# Fitting a nanobody to a helical face of Mlr0862

A helical surface that mixes oily and charged side chains poses a double problem: a binder has to cover the hydrophobic patches without stranding the polar groups beside them. The target here is Mlr0862 from an unclassified Aureimonas, possibly a single domain of the protein, and the binder is a 122-residue nanobody.

Target sequence: MVKKGFETDATIDDQATSLAIEGLSFVASDTVLFNRFLRLTGLELENLRDAAGEPAFLAGVLDFIIGDETTLEEFAAHAGVRPQDVAAARRAFGTDYAESFS

Starting nanobody: QVQLQESGGGLVQAGGSLRLSCAASGNIDNAIAMGWYRQAPGKERELVAGIIYGRGTFYADSVKGRFTISRDNAKNTVYLQMNSLKPEDTAVYYCAVMLINENSERPVEYYWGQGTQVTVSS

This is the structural model for those sequences.
Amino acid sequence: MVKKGFETDATIDDQATSLAIEGLSFVASDTVLFNRFLRLTGLELENLRDAAGEPAFLAGVLDFIIGDETTLEEFAAHAGVRPQDVAAARRAFGTDYAESFS
Amino acid sequence: QVQLQESGGGLVQAGGSLRLSCAASGNIDNAIAMGWYRQAPGKERELVAGIIYGRGTFYADSVKGRFTISRDNAKNTVYLQMNSLKPEDTAVYYCAVMLINENSERPVEYYWGQGTQVTVSS
Repeated sequence: MVKKGFETDATIDDQATSLAIEGLSFVASDTVLFNRFLRLTGLELENLRDAAGEPAFLAGVLDFIIGDETTLEEFAAHAGVRPQDVAAARRAFGTDYAESFS
Repeated sequence: QVQLQESGGGLVQAGGSLRLSCAASGNIDNAIAMGWYRQAPGKERELVAGIIYGRGTFYADSVKGRFTISRDNAKNTVYLQMNSLKPEDTAVYYCAVMLINENSERPVEYYWGQGTQVTVSS
């Protein structure tokens, strides 16, 4: 018997995916913000389409937004959610924690 | 530039079905994502269903199992098949496509259709 490790992850994944897509749209609507996103993630524009199919990419979009308080507040207002809803969506993408070395 | 035109909306009784179509006037082969949103009166716009290139489809919980999103690349069209419709599905439905713009200061562009009304009577 194989379990996925999360009881509600399928439903949460779809909602988190939706918010991450809105996050990408939000970030991409501001040229300065988007260029910073590419610099921080190391992505090239030519690879963006293929990268967008990776769960890690969408999680990375949310990480970028969460990593700057002003960006987070503006995005949350844009999306009609609370900043903590954005953090919750990020957690739905993965079980691995980058902060294990802090 | 891309223009999106929705069609297929209308009035239908609860339990019925509708198929929405979204015809693109430009090339959407390089879309990162495409999908359907809806907005009911007095409510915020919400995602209904989407397709992410390389990952597949995803659905809002409220429509999962009843709605199916699909794409016909040959016809440059995105579809939303809506079955088992409920009065709470009443909304204006919008098609959206997210594209890469390789030549621009706006590297990702997001296009919206004009919307099509779906009304589900009880």

Numbering runs sequentially along each chain and follows no antibody scheme. All structures and outcomes here are model predictions, and none comes from an experiment. Each design adds substitutions to the current lead, the best design so far, and is compared with it.

At the start, the binder's CDR2 loop lies along target D14 to I21 and reaches target R49 to G53. CDR1 also meets target R49, while CDR3 covers target L24, A28, F34, L45 and L48.

## The CDR3 and CDR2 contact surfaces

Design 1 changes I to M at position 100 and P to F at position 107, both in CDR3. I100 rests against target L45, L48 and R49, and P107 against target F34 and L45. The pair scores far below the starting design. The model cannot place the binder reliably. Extra bulk or a looser loop could be responsible, but the two substitutions cannot be separated.

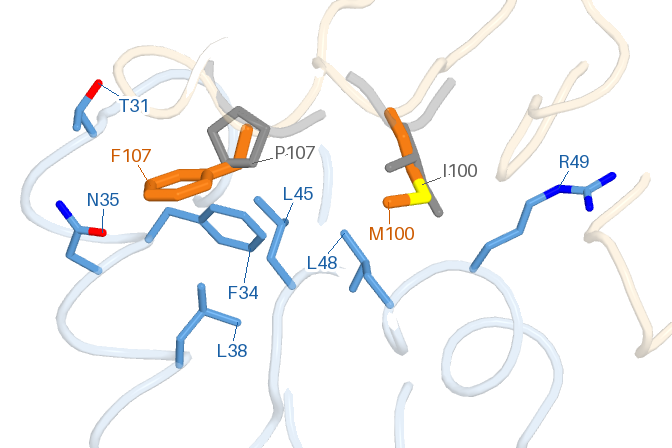
I to M at 100 and P to F at 107 near target F34, L45, L48 and R49, with old side chains gray, new ones orange and target residues blue. Here and below, any dashes link polar atoms that lie close in one sampled model; the text follows the consensus of the predictions, so the two can differ.

Design 2 makes two CDR2 substitutions, R to S at position 55 and F to H at position 58. R55 touches target G53, and F58 lies across target D14, T17 and S18. The result is far below the lead, with no dependable binding geometry. A shorter side chain at 55 or a more polar ring at 58 might each cost packing.

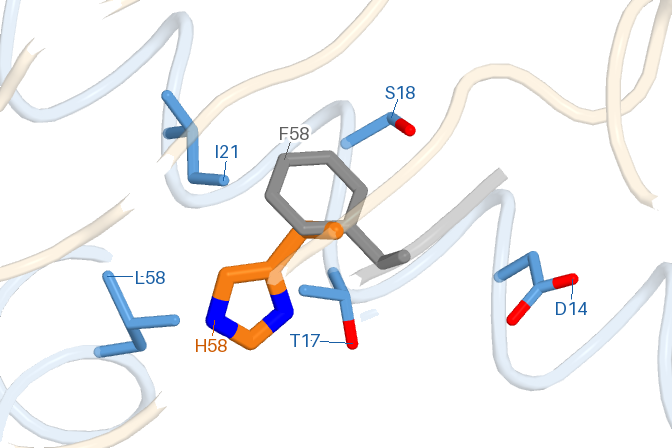
F to H at 58, with target D14, T17, S18 and I21.

Design 3 changes N to F at position 101, where the CDR3 asparagine only grazes target L45. It scores about level with the lead and is not kept. The ring finds no lasting partner, so its hydrophobic surface probably goes unused.

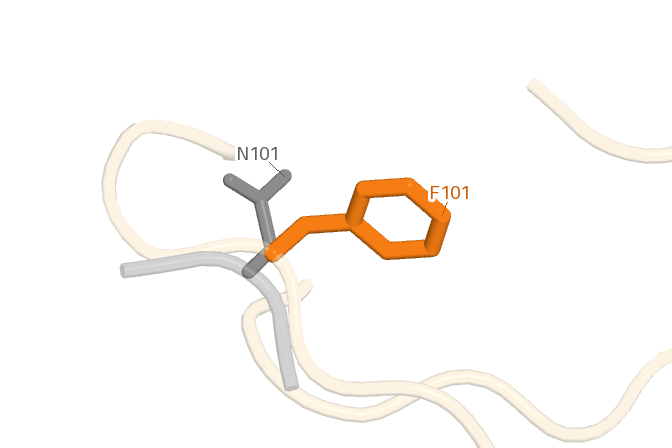
N to F at 101, with no target residue near enough to draw.

Design 4 combines I to L at position 52 with Y to K at position 59, both in CDR2. I52 sits against target I21 and A52, and the backbone of Y59 hydrogen-bonds to target D14. This scores below the lead, and its placement is uncertain. Leucine branches differently from isoleucine and may fit less well, though the lysine could equally be at fault.

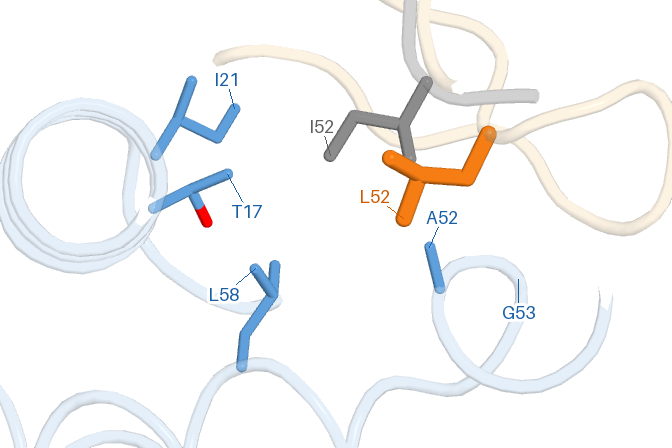
I to L at 52, with target T17, I21 and A52.

Design 5 changes E to T at position 105, a CDR3 residue whose backbone hydrogen-bonds to target T31. The score is essentially unchanged, and the lead stays. Threonine keeps the same bond, as expected for a contact that does not use the side chain.

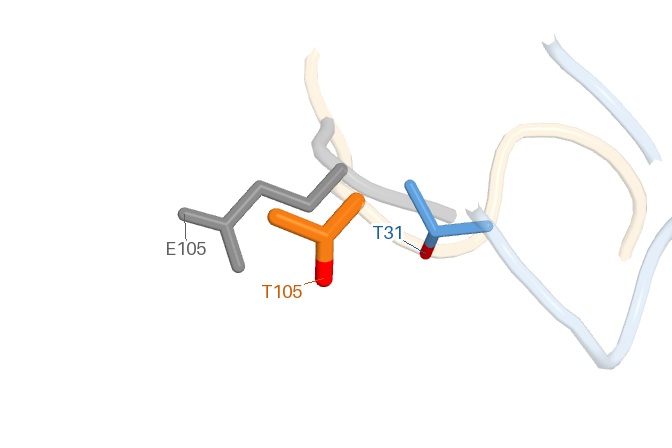
E to T at 105, beside target T31.

In design 6, V becomes G at position 108, where the CDR3 valine nestles against target A28 and F34. It falls far below the lead. No reliable complex emerges, plausibly because glycine both removes a hydrophobic contact and loosens the loop.

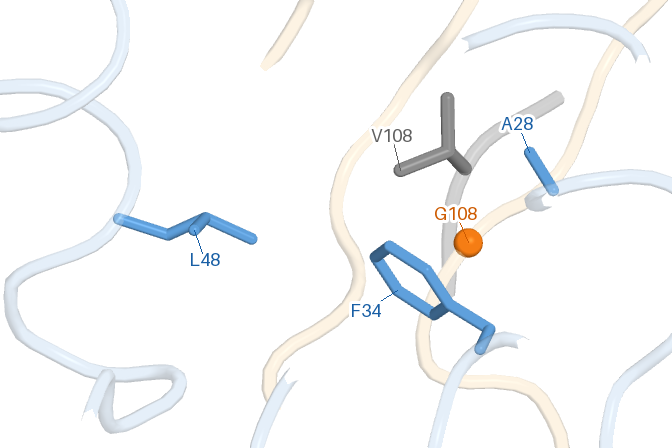
V to G at 108, with target A28, F34 and L48.

## CDR2 and the helices beneath it

Design 7 changes F to I at position 58, replacing the ring that covers target D14, T17 and S18. It scores above the starting design and becomes the current lead. I58 touches the same residues, while binder R55 gains a salt bridge to target D14 and contact with target T17. The smaller side chain may let CDR2 settle closer to this helix. In exchange, binder I100 loses target L45 and L48, and binder V108 loses target F34.

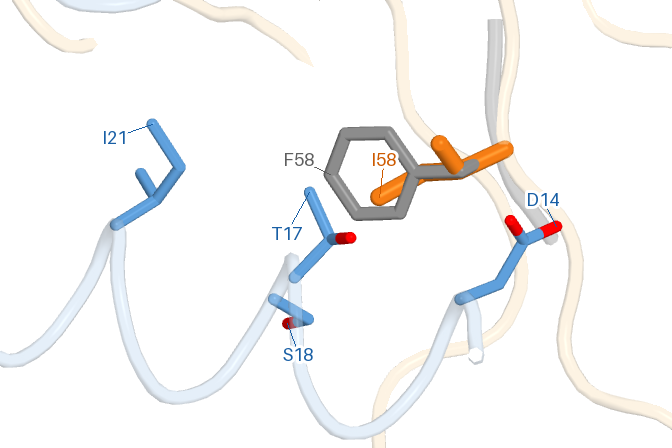
F to I at 58, with target D14, T17, S18 and I21.

Design 8 changes I to A at position 58 and E to N at position 102. I58 covers target D14, T17 and S18, whereas E102 in CDR3 has no persistent contact. The score lands far below the lead, and the binder has no well-defined position. Alanine may be too small to fill the space, although an effect of N102 cannot be excluded.

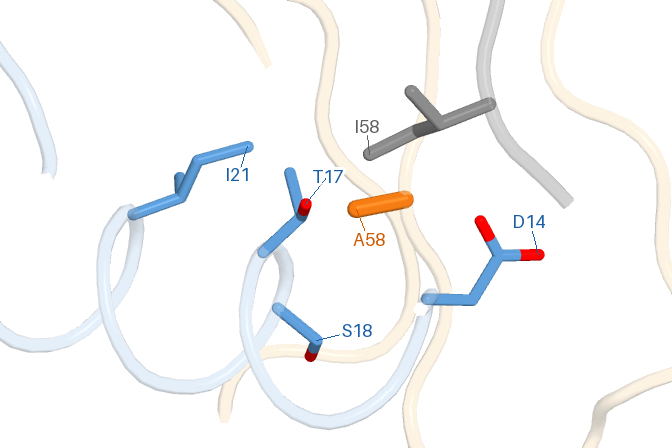
I to A at 58, with target D14, T17, S18 and I21.

Design 9 pairs I to L at position 28 in CDR1 with Y to H at position 53 in CDR2. I28 has no regular partner, and Y53 leans on target R49 and D50. The design scores above the lead, and both substitutions carry forward. L28 still makes no stable contact. H53 keeps the packing, hydrogen-bonds to target R49 and D50, and forms a backbone-to-backbone bond with target G53. Histidine's compact ring can donate and accept hydrogen bonds, which may suit this charged pair. Elsewhere, binder N30 loses a backbone bond to target R49, and binder R71 sits near that like-charged residue.

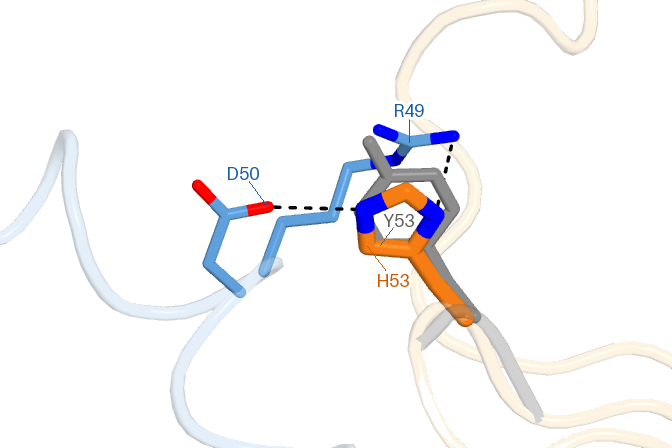
Y to H at 53, with target R49 and D50.

Design 10 changes H back to Y at position 53, replacing the ring bonded to target R49 and D50 while retaining L28. It scores below the lead. Tyrosine packs against the same pair but loses the hydrogen bonds, including the one to target G53, and a new bond from binder R55 to the backbone of target I12 does not compensate. This isolates histidine as a contributor, probably through its polar contacts.

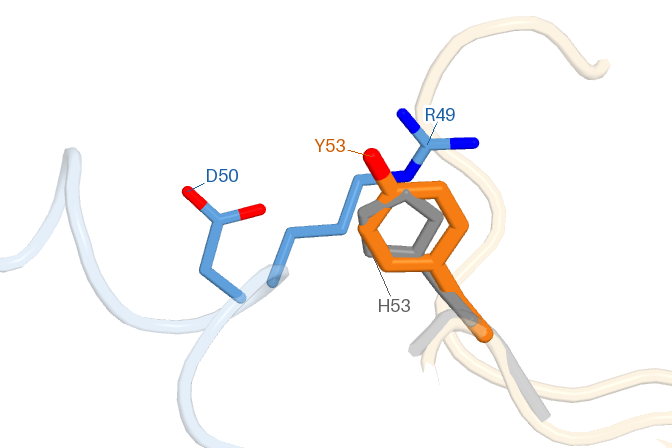
H to Y at 53, with target R49 and D50.

Design 11 changes H to F at position 53 and P to M at position 107. H53 bonds to target R49, D50 and G53, and P107 touches target F34 and L45. Together they score far below the lead, leaving the docking unresolved. Phenylalanine cannot make histidine's side-chain hydrogen bonds, and losing proline's rigidity may add to the cost.

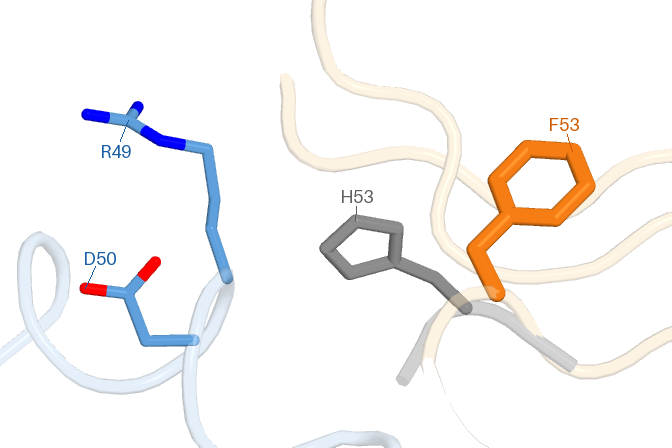
H to F at 53, with target R49 and D50.

Design 12 changes R to P at position 55. In the current lead, this arginine forms a salt bridge with target D14 and both touches and hydrogen-bonds to target T17. Proline scores far below it. The model finds no trustworthy arrangement, perhaps because proline removes the charge and also constrains the CDR2 backbone.

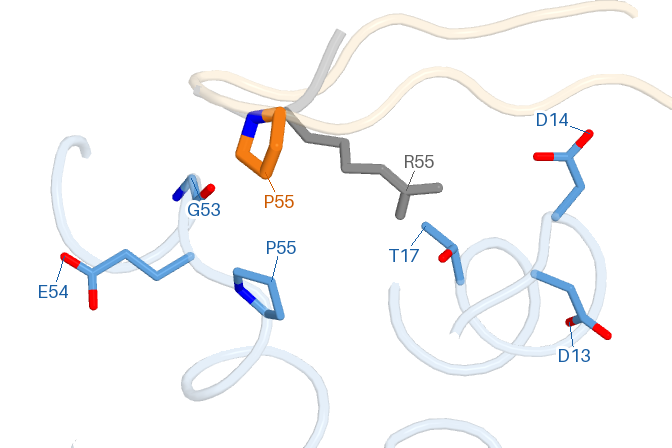
R to P at 55, with target D13, D14, T17 and G53.

Design 13 introduces G to N at position 54 and Y to D at position 59. G54 brushes target G53, and Y59 bonds through its backbone to target D14. The outcome is below the lead. N54 adds a hydrogen bond to target D50, binder R55 gains contact with target G53, and D59 keeps the backbone bond. However, D59 puts a negative charge beside target D14. Repulsion is a plausible cause, as is the loss of glycine's flexibility.

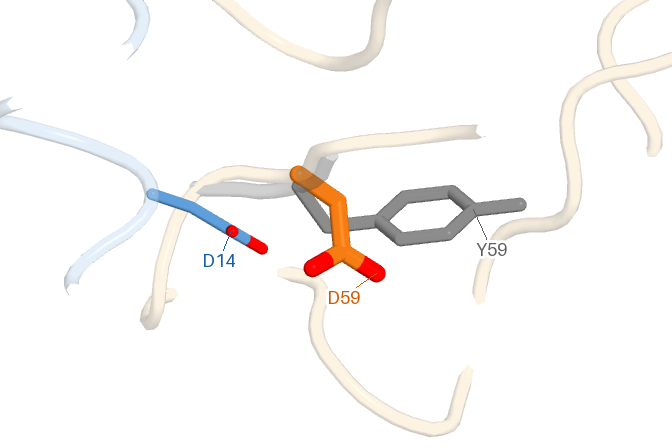
Y to D at 59, beside target D14.

Design 14 changes I to R at position 52, where isoleucine contacts target I21. It scores far below the lead and yields no reliable placement. A long, charged side chain is probably a poor match for this hydrophobic spot.

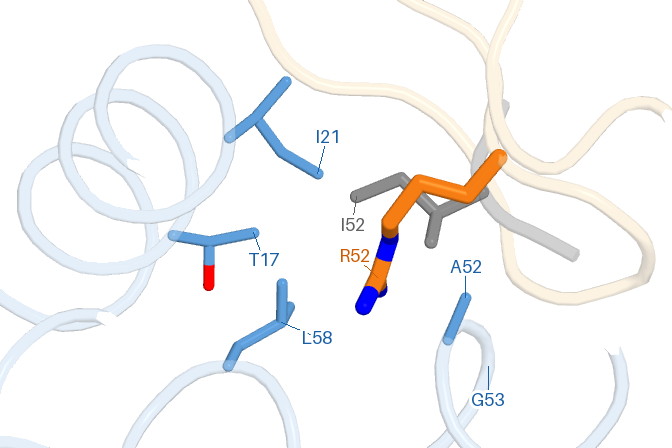
I to R at 52, with target T17, I21, A52 and L58.

## The base of CDR3 and the central contacts

Design 15 changes Y to T at position 110, where the CDR3 tyrosine rests on target S25. It scores above the lead and replaces it. T110 hydrogen-bonds to the serine, suggesting that a short hydroxyl side chain suits this polar spot better than a large ring. Binder V108 regains target F34 as binder P107 loses it, and framework E44 reaches target G80. Binder R71 is also no longer close to target R49, so the gain may be spread across the interface.

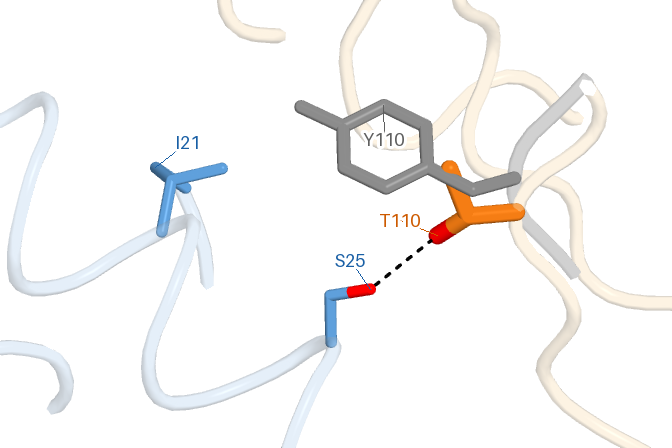
Y to T at 110, with target I21 and S25.

Design 16 changes V to A at position 108, trimming the side chain that meets target A28 and F34. The score drops below the lead. A108 only skims target A28, S29 and L48, and binder E44 loses target G80. New hydrogen bonds, from framework Y37 to target S18 and E22 and from the binder E105 backbone to target T31, do not make up the difference. As with glycine, too little hydrophobic bulk is the likely problem.

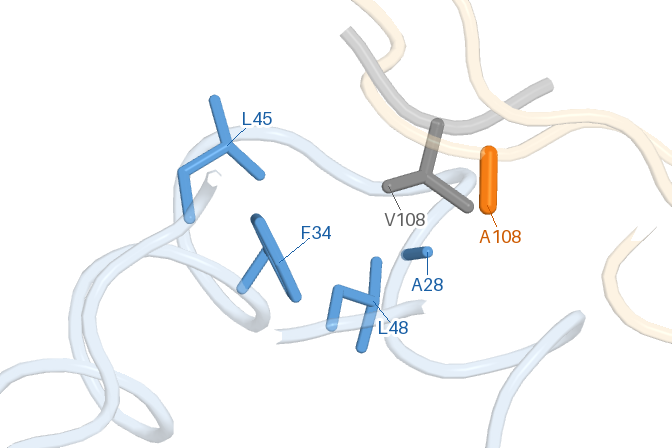
V to A at 108, with target A28, F34, L45 and L48.

Design 17 changes H to Y at position 53 and P to V at position 107. H53 bonds to target R49, D50 and G53, while P107 touches target L45. This combination scores far below the lead. Y53 again packs without hydrogen-bonding, although V107 reaches target F34 as well as L45, binder I100 gains target L48, and binder R55 gains target G53. The drop is larger than for tyrosine alone on an earlier lead, hinting that proline matters for loop shape. The contacts at 107 do not explain it.

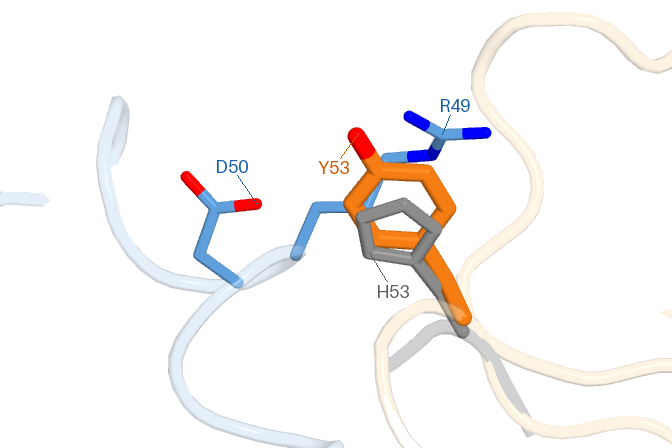
H to Y at 53, with target R49 and D50.

Design 18 changes I to E at position 52, again replacing the isoleucine against target I21. It comes out far below the lead. E52 still touches target I21, probably at the cost of partly burying a charge. Binder I32 shifts from target R49 to target A52, and binder P107 regains target F34. The backbone bond from binder A31 to target R49 disappears, as does the contact between binder E44 and target G80.

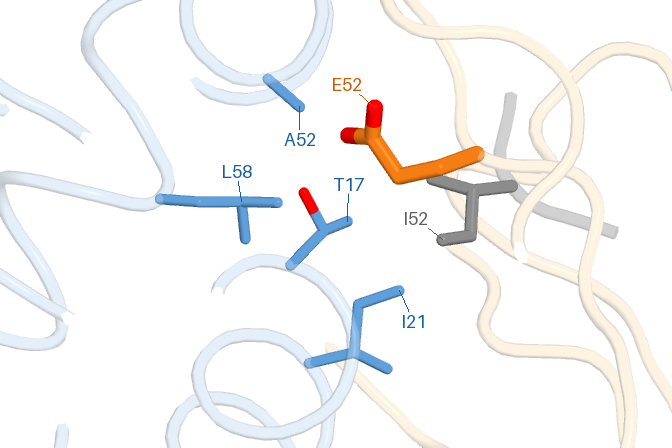
I to E at 52, with target T17, I21, A52 and L58.

## The resulting interface

The best overall is design 15, which carries I to L at 28, Y to H at 53, F to I at 58 and Y to T at 110. It scores far above the starting nanobody, and its interface is predicted with confidence.

Final nanobody: QVQLQESGGGLVQAGGSLRLSCAASGNLDNAIAMGWYRQAPGKERELVAGIIHGRGTIYADSVKGRFTISRDNAKNTVYLQMNSLKPEDTAVYYCAVMLINENSERPVETYWGQGTQVTVSS

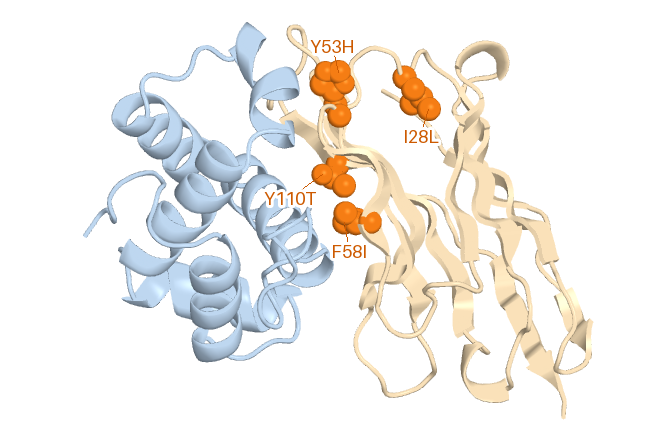
The whole final complex, with the target pale blue, the binder pale orange and side chains that differ from the start as orange spheres.

The predictions favor compact, branched hydrophobic side chains on the binder: I52 against target I21, I58 over target D14, T17 and S18, and V108 against target A28 and F34. They favor matched polar groups alongside these, with H53 bonding to target R49 and D50, R55 pairing with target D14, and T110 bonding to target S25. Backbone bonds from CDR1 to target R49, a salt bridge from framework K64 to target D14, and M98 against target I21, L24 and S25 also support the modelled interface, though no design tests them directly.

The predictions disfavor either charge at binder position 52, anything smaller than valine at 108, proline at 55, and a return to the larger aromatic rings at 53, 58 or 110. Replacing P107, shrinking 58 to alanine and placing an acid near target D14 also look unfavorable, but that evidence comes only from paired substitutions.